Side-chain swaps in a nanobody modelled against a Kocuria NAD(P)-binding domain-containing protein

The starting design was a 126-residue nanobody that sat against an NAD(P)-binding domain-containing protein from Kocuria, using CDR2, the framework just beyond it, and CDR3. All structures and binding outcomes described here came from computational prediction and were not measured.

Target sequence: MKLAVVGATGRTGREVVTQALARGHQVQALIRNPDAFQLHHRRLTAIPGDVLEPATLAPLVKGVEAVISAVGIGAQRTPTQVYSAGTQNLLEAMAGTGAQRIITISSGTLADGSTASLGQRAFLSPLLHRLYGASYTDMRHMEQLLEESPAQWTVMRPPYLADRPASGTYRFNTAGITRGIRSLAYPDLAAALLDALQQPDWFRRTVTISG

Starting nanobody: QVQLVESGGGLVQAGGSLRLSCAASGRTSGIYAVGWFRQAQGKEREFVATINVRIDLTYYTNSVKGRFTISRDDATNTVYLQMNSLKPEDTAIYYCAASRRNSFSSYLTERGYDYWGQGTQVTVSS

Predicted structure:
């Protein structure tokens, strides 16, 4: 497939680009500074732009079959709109091209308090809000935007991500149920994002994954 | 079980070029990536460049991007580092390393590499 990738310089994004190329996809990566982009491949194109600058997105999504937004849960402790405003900009650019498939990353530990274990909610919520609260708030806005859109979206809700080699597996559910806090390796999250391209059961679903 | 031998180091004037070779022998069929690292006197060993030898995906540290090119020759199991526009700051012992891991993040750090060469000296005079 021809894919657009946002967040390609992050830990998850680099794994998505690498694995997409290994699977034979063509990749257009949105890069704020192409001179600093360190990955090179004959099927990889760096598109200069910023997801928060809508005018830069038309070249990114031109001729693509799907968009993967691999903007991960970074250590952002200041207010941000990158998830909500960035996704809205992507959806608007996609509407101009007819591309309908978009896969995004949200948070699995705060997404549905009713489905998380009591221990996860009581113990992790205050710590996670201290470290990532601005990002979580913005991710909920992103999820609302996607639900209101006609796009064939998937929201991936990972657990805590670990910087370790791929295990080659992950567990998932599509019912919005989060069980446990078992960490997931970055390359396993990337594999799940790419698997979502050919998973009709994940269309317009929130997928909770874990290691 | 995999041996790596670097060659091509030496003395060169600033602005000059060198090509390093990393020849692999032994059971190389499990190798996913070959990388180059360097260690200047008194400093930590640092990442320079890597190639995923299965798909020819290359990656460079910012200080060498545009000047260095990593490539491979499957017929001889050899990976090359072409170093152009050399600067005195490029003076170091250069090491090649091979990884059996199928994960991009592994290729950016020393811990991701399972086999190491003994190193070759590159000296760039001003």
């Amino acid at each position: 497939m021809k894919l657009a990738v946002v967040g390609a310089t992050g830990r998850t994004g680099r794994e998505v680009v690498t694995q997409a190329l290994a699977r034979g996809h063509q990749v257009q990566a949105l890069i704020r500074n192409p001179d600093a982009f360190q990955l090179h491949h004959r099927r990889l194109t760096a598109i200069p732009g910023d997801v928060l600058e809508p005018a830069t997105l038309a070249p990114l999504v031109k001729g693509v079959e799907a968009v993967i937004s691999a903007v991960g849960i970074g250590a952002q402790r200041t207010p941000t709109q990158v998830y909500s405003a960035g996704t809205q900009n992507l959806l608007e650019a996609m509407a101009g091209t007819g591309a309908q498939r978009i896969i995004t990353i949200s948070s699995g530990t705060l997404a549905d308090g009713s489905t998380a274990s009591l221990g996860q909610r009581a113990f992790l919520s205050p710590l996670l809000h201290r470290l990532y609260g601005a990002s979580y708030t913005d991710m909920r806005h992103m999820e609302q935007l996607l639900e209101e859109s006609p796009a064939q979206w998937t929201v991936m809700r990972p657990p805590y991500l670990a910087d370790r080699p791929a295990s080659g597996t992950y567990r998932f559910n599509t019912a919005g149920i989060t069980r446990g806090i078992r960490s997931l390796a970055y390359p396993d999250l990337a594999a799940a994002l790419l698997d979502a391209l050919q998973q009709p059961d994940w269309f317009r679903r929130t997928v909770t994954i874990s290691g | 079980q995999v041996q790596l031998v670097e060659s091509g180091g030496g003395l060169v004037q600033a602005g000059g070029s060198l090509r390093l070779s990393c020849a692999a022998s032994g059971r190389t069929s499990g190798i996913y990536a070959v990388g180059w690292f360097r260690q200047a006197q008194g400093k930590e060993r640092e990442f320079v460049a890597t190639i995923n030898v299965r798909i020819d995906l290359t990656y460079y540290t910012n200080s060498v991007k545009g000047r260095f090119t990593i490539s491979r020759d499957d017929a001889t199991n050899t990976v090359y580092l072409q170093m152009n526009s050399l600067k005195p700051e490029d003076t170091a012992i250069y090491y090649c390393a091979a990884s059996r891991r199928n994960s991009f993040s592994s290729y950016l750090t020393e811990r991701g590499y399972d086999y190491w060469g003994q190193g070759t000296q590159v000296t760039v005079s001003s």

Residues are numbered sequentially along each chain, without an antibody numbering scheme. In the nanobody's CDR2, I55 rested on target A22 and hydrogen-bonded through its backbone to H41, while L57 lay against target T18, L39 and H41. Nanobody T58, Y59 and Y60 ran along the target loop from Q38 to H40, and framework K65 reached the backbone of target D35 and F37. In CDR3, S103, F104 and S105 hydrogen-bonded to E15 on a target helix, and the F104 ring lay against target R14, T18 and L39. This design served as the initial lead, and each candidate was made from the current lead and compared with it.

The first candidate combined T to I at position 58 with F to K at position 104, and it was computed to be strongly unfavorable. T58 had paired backbone to backbone with target H40, a bond that isoleucine could in principle keep. Lysine would replace a packed ring with a positive charge near target R14. The candidate could not be placed reliably on the target, and the effects of its swaps could not be separated.

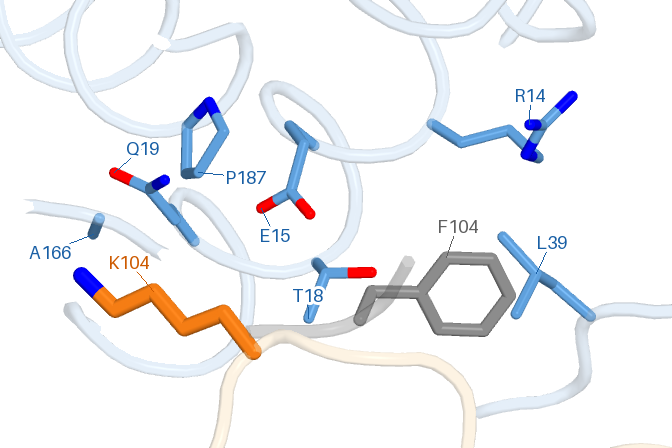
F to K at position 104 near target R14, E15, T18 and L39, with the old side chain gray, the new one orange and target residues blue. The close-ups each come from a single predicted structure, whose polar contacts are dashed; a bond that most other predictions lack is treated as absent in the text.

Swapping F to N at position 104 alone made the modelled interaction much weaker. No dependable binding arrangement emerged. Asparagine is small and polar, and it probably could not replace the broad nonpolar face that phenylalanine had offered to target T18, L39 and the aliphatic part of R14.

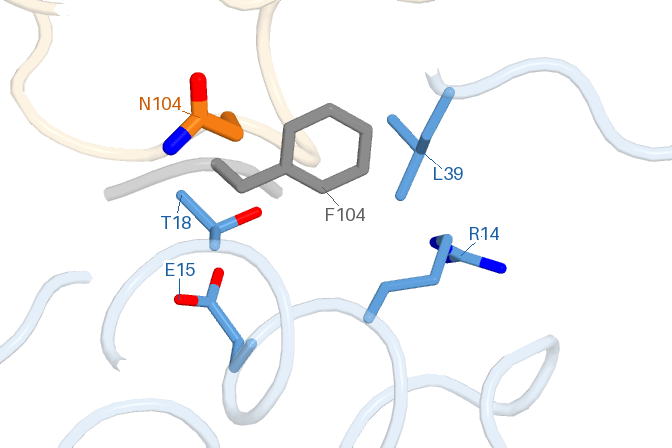
F to N at position 104, with target R14, E15, T18 and L39.

A candidate with Y to T at position 59 underperformed in silico. The tyrosine had hydrogen-bonded to target Q38 and lain against Q38 and L39. Threonine keeps a hydroxyl but has neither the reach nor the ring, which plausibly accounted for the loss, although its own placement was uncertain.

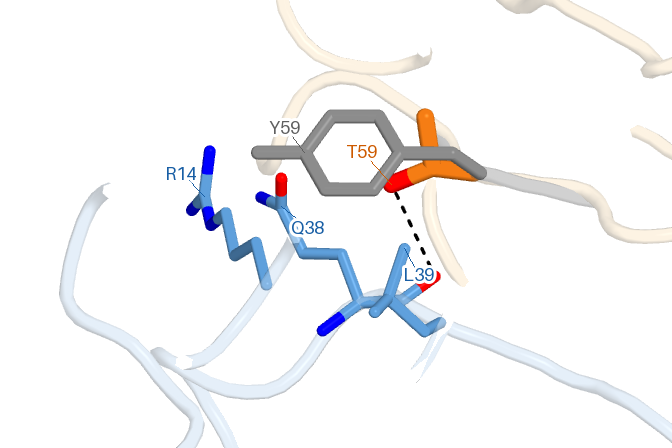
Y to T at position 59, with target R14, Q38 and L39.

The swap of S to Q at position 105 was predicted to strengthen binding, and this candidate became the current lead. Serine had bonded to target E15 through its backbone, whereas glutamine only grazed R11, R14, E15 and D163. A neutral amide may suit such a charged patch, but these faint contacts did not explain the gain.

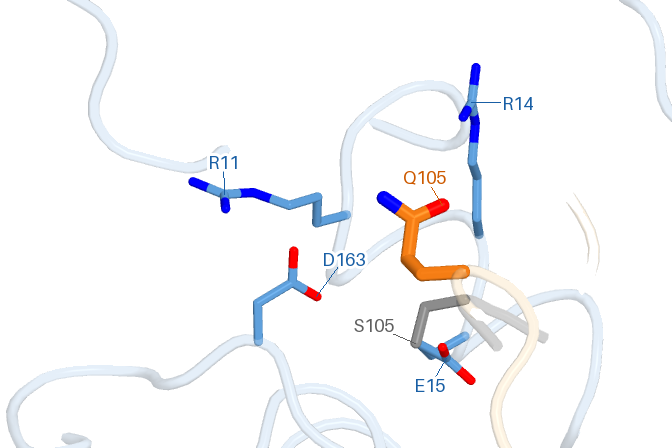
S to Q at position 105, with target R11, R14, E15 and D163.

With Q105 carried forward, I to S at position 55 together with F to I at position 104 was predicted to weaken binding greatly. In the current lead, I55 lay against target L21 and A22, and F104 against R14 and L39. Both swaps removed nonpolar surface, a possible cause, but the complex was too uncertain to show new contacts.

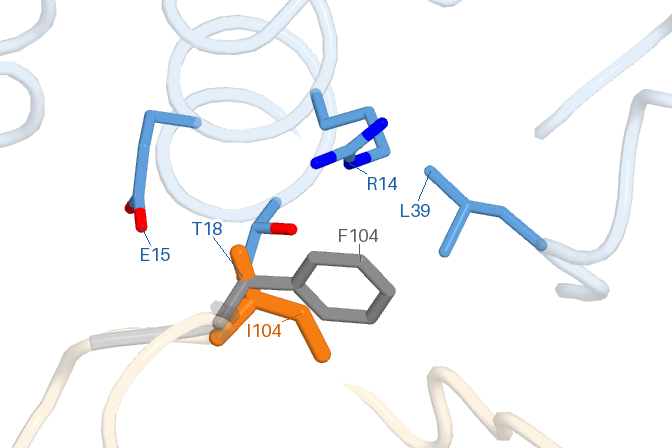
F to I at position 104, with target R14, E15, T18 and L39.

Pairing I to H at position 55 with F to Y at position 104 was computed to be highly unfavorable. Histidine would put a polar ring beside target L21 and A22, and tyrosine would add a hydroxyl to the ring lying on R14 and L39. No trustworthy pose resulted, and the pairing left open whether tyrosine alone could be tolerated.

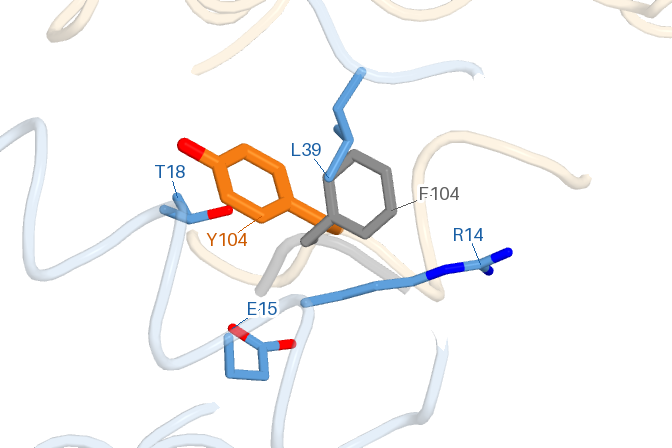
F to Y at position 104, laid onto the earlier design's pose, with target R14, E15, T18 and L39.

The candidate carrying I to N at position 55 and D to N at position 56 underperformed by a wide margin in silico. D56 had only brushed target H40, H41 and R42, though its charge may have complemented that arginine. Losing this charge or the nonpolar contact of I55 with target L21 and A22 could have mattered, but there was no reliable structure to consult.

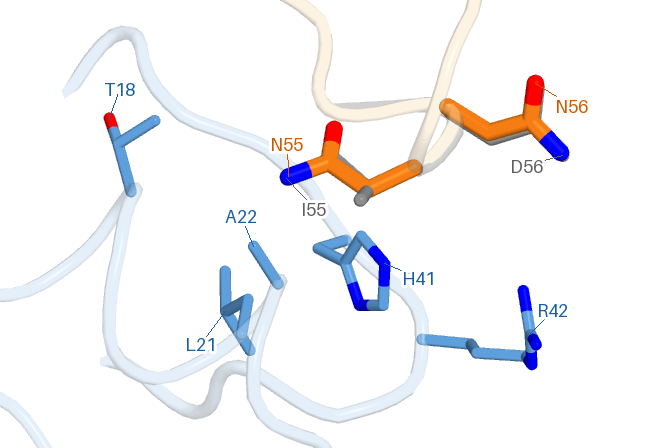
I to N at position 55 and D to N at position 56, laid onto the earlier design's pose, with target L21, A22, H41 and R42.

With I to V at position 55 and F to L at position 104, the modelled interaction became far weaker. Both residues stayed hydrophobic but shrank, and the nanobody found no convincing placement. Nonpolar character alone therefore seemed insufficient at one or both sites, where size and shape probably also counted.

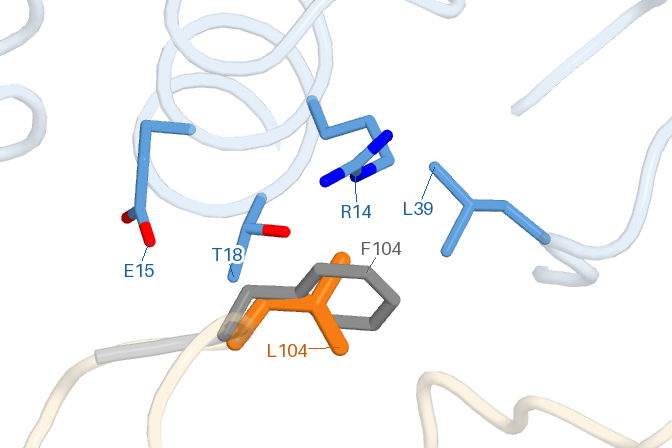
F to L at position 104, with target R14, E15, T18 and L39.

Swapping T to D at position 58 and Y to G at position 59 was predicted to weaken binding sharply. Glycine removed the side chain that had met target Q38 and L39, and both new residues tend to disfavor extended strands. The backbone pairing with target H40 might thus have loosened, though the geometry was too doubtful to confirm this.

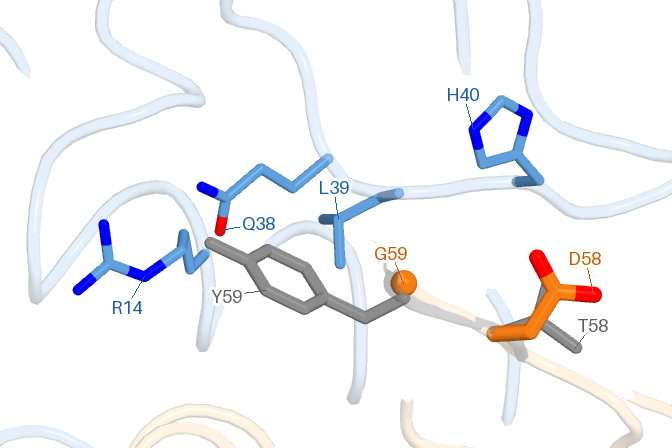
T to D at position 58 and Y to G at position 59, with target R14, Q38, L39 and H40.

The swap of L to I at position 57 was computed to be very unfavorable. Leucine had fitted between T18 on the target helix and L39 and H41 on the loop, while its isomer gave no credible pose. Because the two share size and hydrophobicity, side-chain shape was the likely cause.

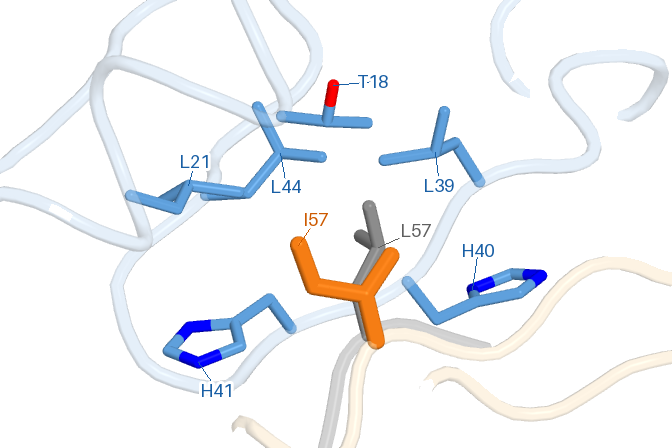
L to I at position 57, with target T18, L21, L39 and H41.

Changing S to G at position 106 left the modelled interaction essentially unchanged, and the swap was not kept. Serine had only skimmed target P165, and glycine made no consistent contact, suggesting that this side chain contributed little.

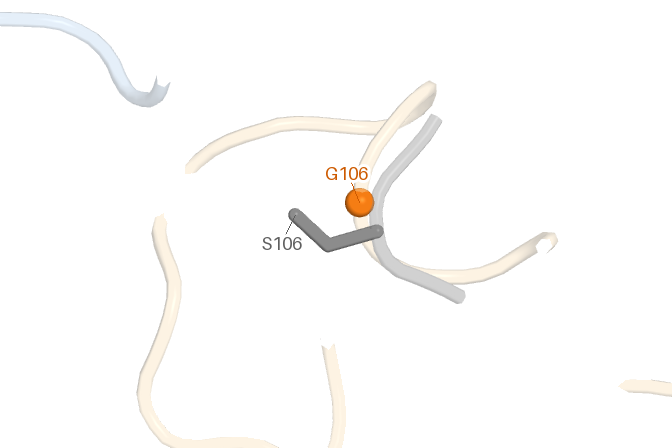
S to G at position 106, with no target residue close enough to be drawn.

A candidate with N to D at position 52 and N to D at position 102 outperformed the current lead in silico and replaced it. Position 52 lightly touched target T18 both before and after. Position 102 went from grazing target A166 to resting against it, with a hydrogen bond between their backbones. That closer fit may have helped, but the bond did not involve the new carboxylate, and neither swap was tested alone.

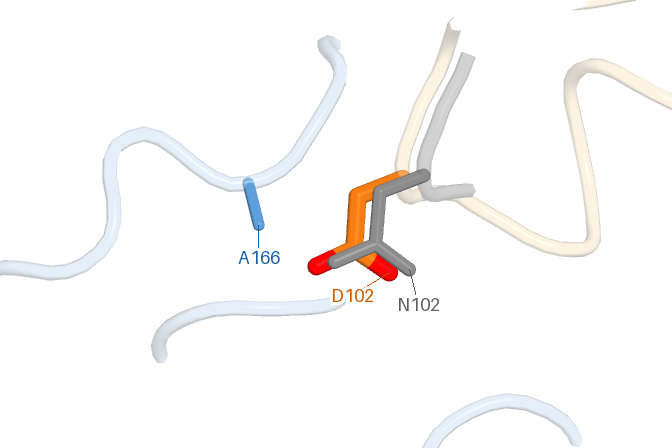
N to D at position 102, with target A166.

On this background of D52 and D102, Q to N at position 105 was predicted to strengthen binding greatly, and the candidate became the current lead. In the preceding design, Q105 had come to hydrogen-bond with target R14 and, through its backbone, with E15. Asparagine kept those bonds, added others to the E15 side chain and the R11 backbone, and nestled against R11 and E15. Being one methylene shorter, it apparently held its amide at a better distance from the helix. Elsewhere, nanobody I55 and F104 settled against target T18 while leaving L21 and R14, respectively, and T58 gained a side-chain bond to the backbone of target H40.

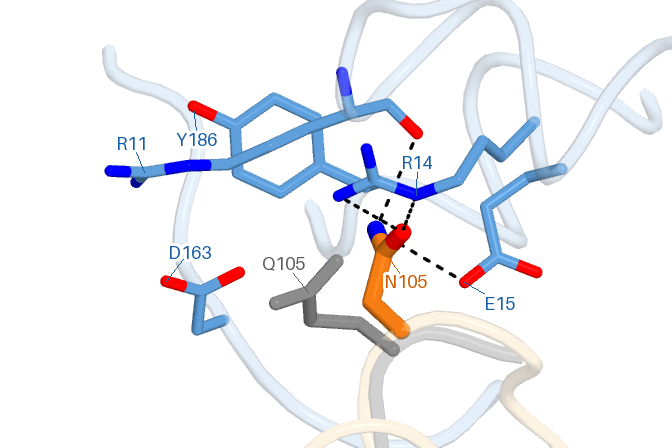
Q to N at position 105, with target R11, R14, E15, D163 and Y186.

With N105 retained, I to H at position 55 made the modelled interaction much weaker. Histidine preserved the contact with target A22 and the backbone bond to H41 but lost T18. The T58 side-chain bond to target H40 and the packing of D102 against target A166 also disappeared. A flat, polar ring seemed a poor substitute for isoleucine on this largely nonpolar face of the helix.

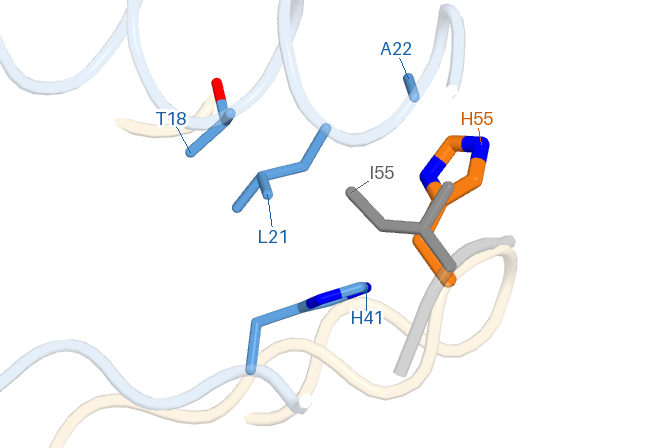
I to H at position 55, with target T18, L21, A22 and H41.

The swap of L to V at position 57 was computed to be roughly neutral, and the current lead stood. Leucine had touched target T18, L21, L39 and H41, whereas valine reached only H41. Nanobody I55 also lost target T18, and T58 lost its side-chain bond to H40. The contacts did not explain why this cost so little. Valine branches at the same carbon as isoleucine, so branching alone could not account for the earlier result here, which also arose in a different background.

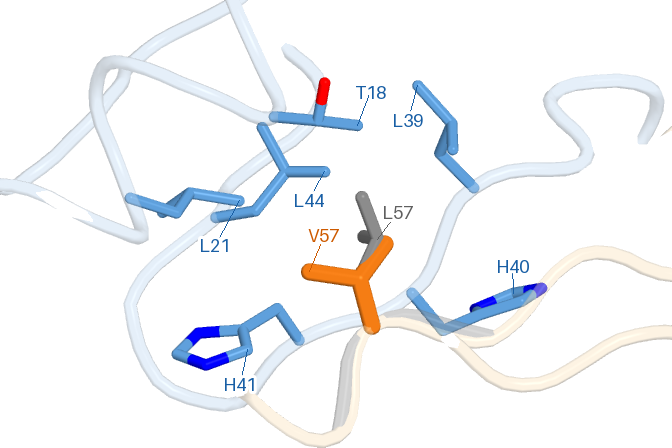
L to V at position 57, with target T18, L21, L39 and H41.

The candidate with Y to V at position 59 underperformed severely in silico. Valine still touched target Q38 but lost the hydrogen bond to it and the contact with L39, and the T58 side chain again released target H40. Renewed contacts of I55 with target L21 and F104 with target R14 did not compensate. As with threonine, a short side chain appeared unable to cover this stretch of loop.

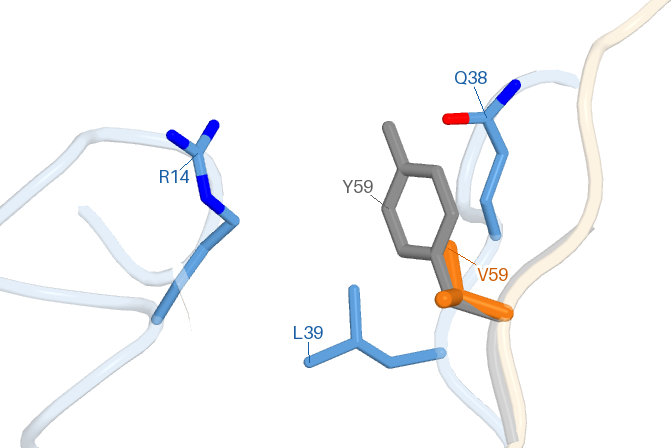
Y to V at position 59, with target R14, Q38 and L39.

Combining I to V at position 55 with N to S at position 105 was predicted to weaken binding by a large margin. Valine lay against target L21, A22 and H41 but left T18. Serine kept the backbone bond to target E15 and found D163, yet gave up the asparagine's side-chain network with R11, R14 and E15. Nanobody F104 regained target R14 while L108 lost it. The missing network was a plausible cause, although valine may have contributed.

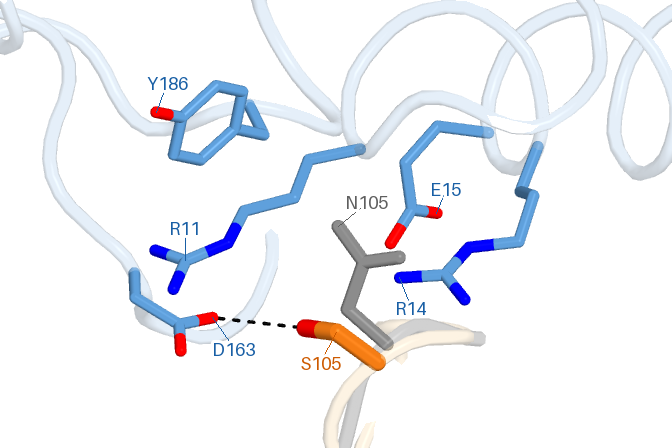
N to S at position 105, with target R11, R14, E15, D163 and Y186.

The best design overall was the one carrying N to D at position 52, N to D at position 102 and S to N at position 105, the last reached by way of glutamine. It far outperformed the starting design in silico, and its interface was predicted with confidence.

Final nanobody: QVQLVESGGGLVQAGGSLRLSCAASGRTSGIYAVGWFRQAQGKEREFVATIDVRIDLTYYTNSVKGRFTISRDDATNTVYLQMNSLKPEDTAIYYCAASRRDSFNSYLTERGYDYWGQGTQVTVSS

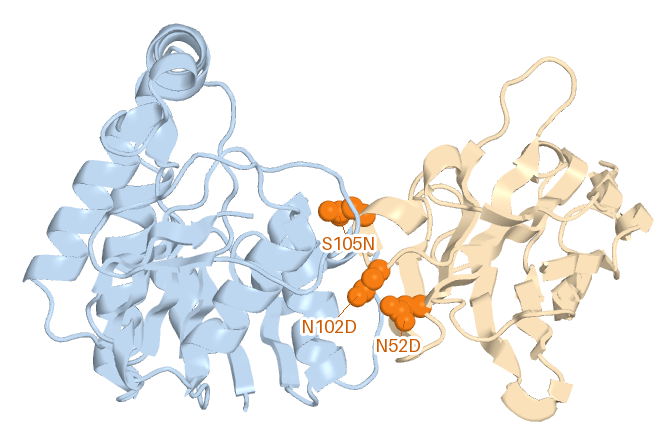
The whole final complex, with the target pale blue, the nanobody pale orange and the side chains that differ from the start as orange spheres.

Taken together, the predictions favored a binder that engaged both the target helix from R11 to A22 and the loop from F37 to H41. At the charged end of the helix they favored a short amide, asparagine, at nanobody position 105, bonding to target R11, R14 and E15. Along the less polar surface they favored phenylalanine at 104, isoleucine at 55 and leucine at 57, where valine was tolerated. The loop was best served by tyrosine at 59, with backbone pairing from T58 and Y60 and support from framework N62 and K65. Aspartates at 52 and 102 were favored as a pair, with D102 against target A166, while the side chain at 106 appeared dispensable.

The predictions argued against asparagine at 104, histidine at 55, isoleucine at 57 and short side chains at 59. Every paired swap involving 55 or 104 was also computed to be strongly unfavorable, so even conservative changes there warranted caution. The modelled gains came from keeping the nonpolar and aromatic residues in place and adjusting the length and charge of the polar residues around them.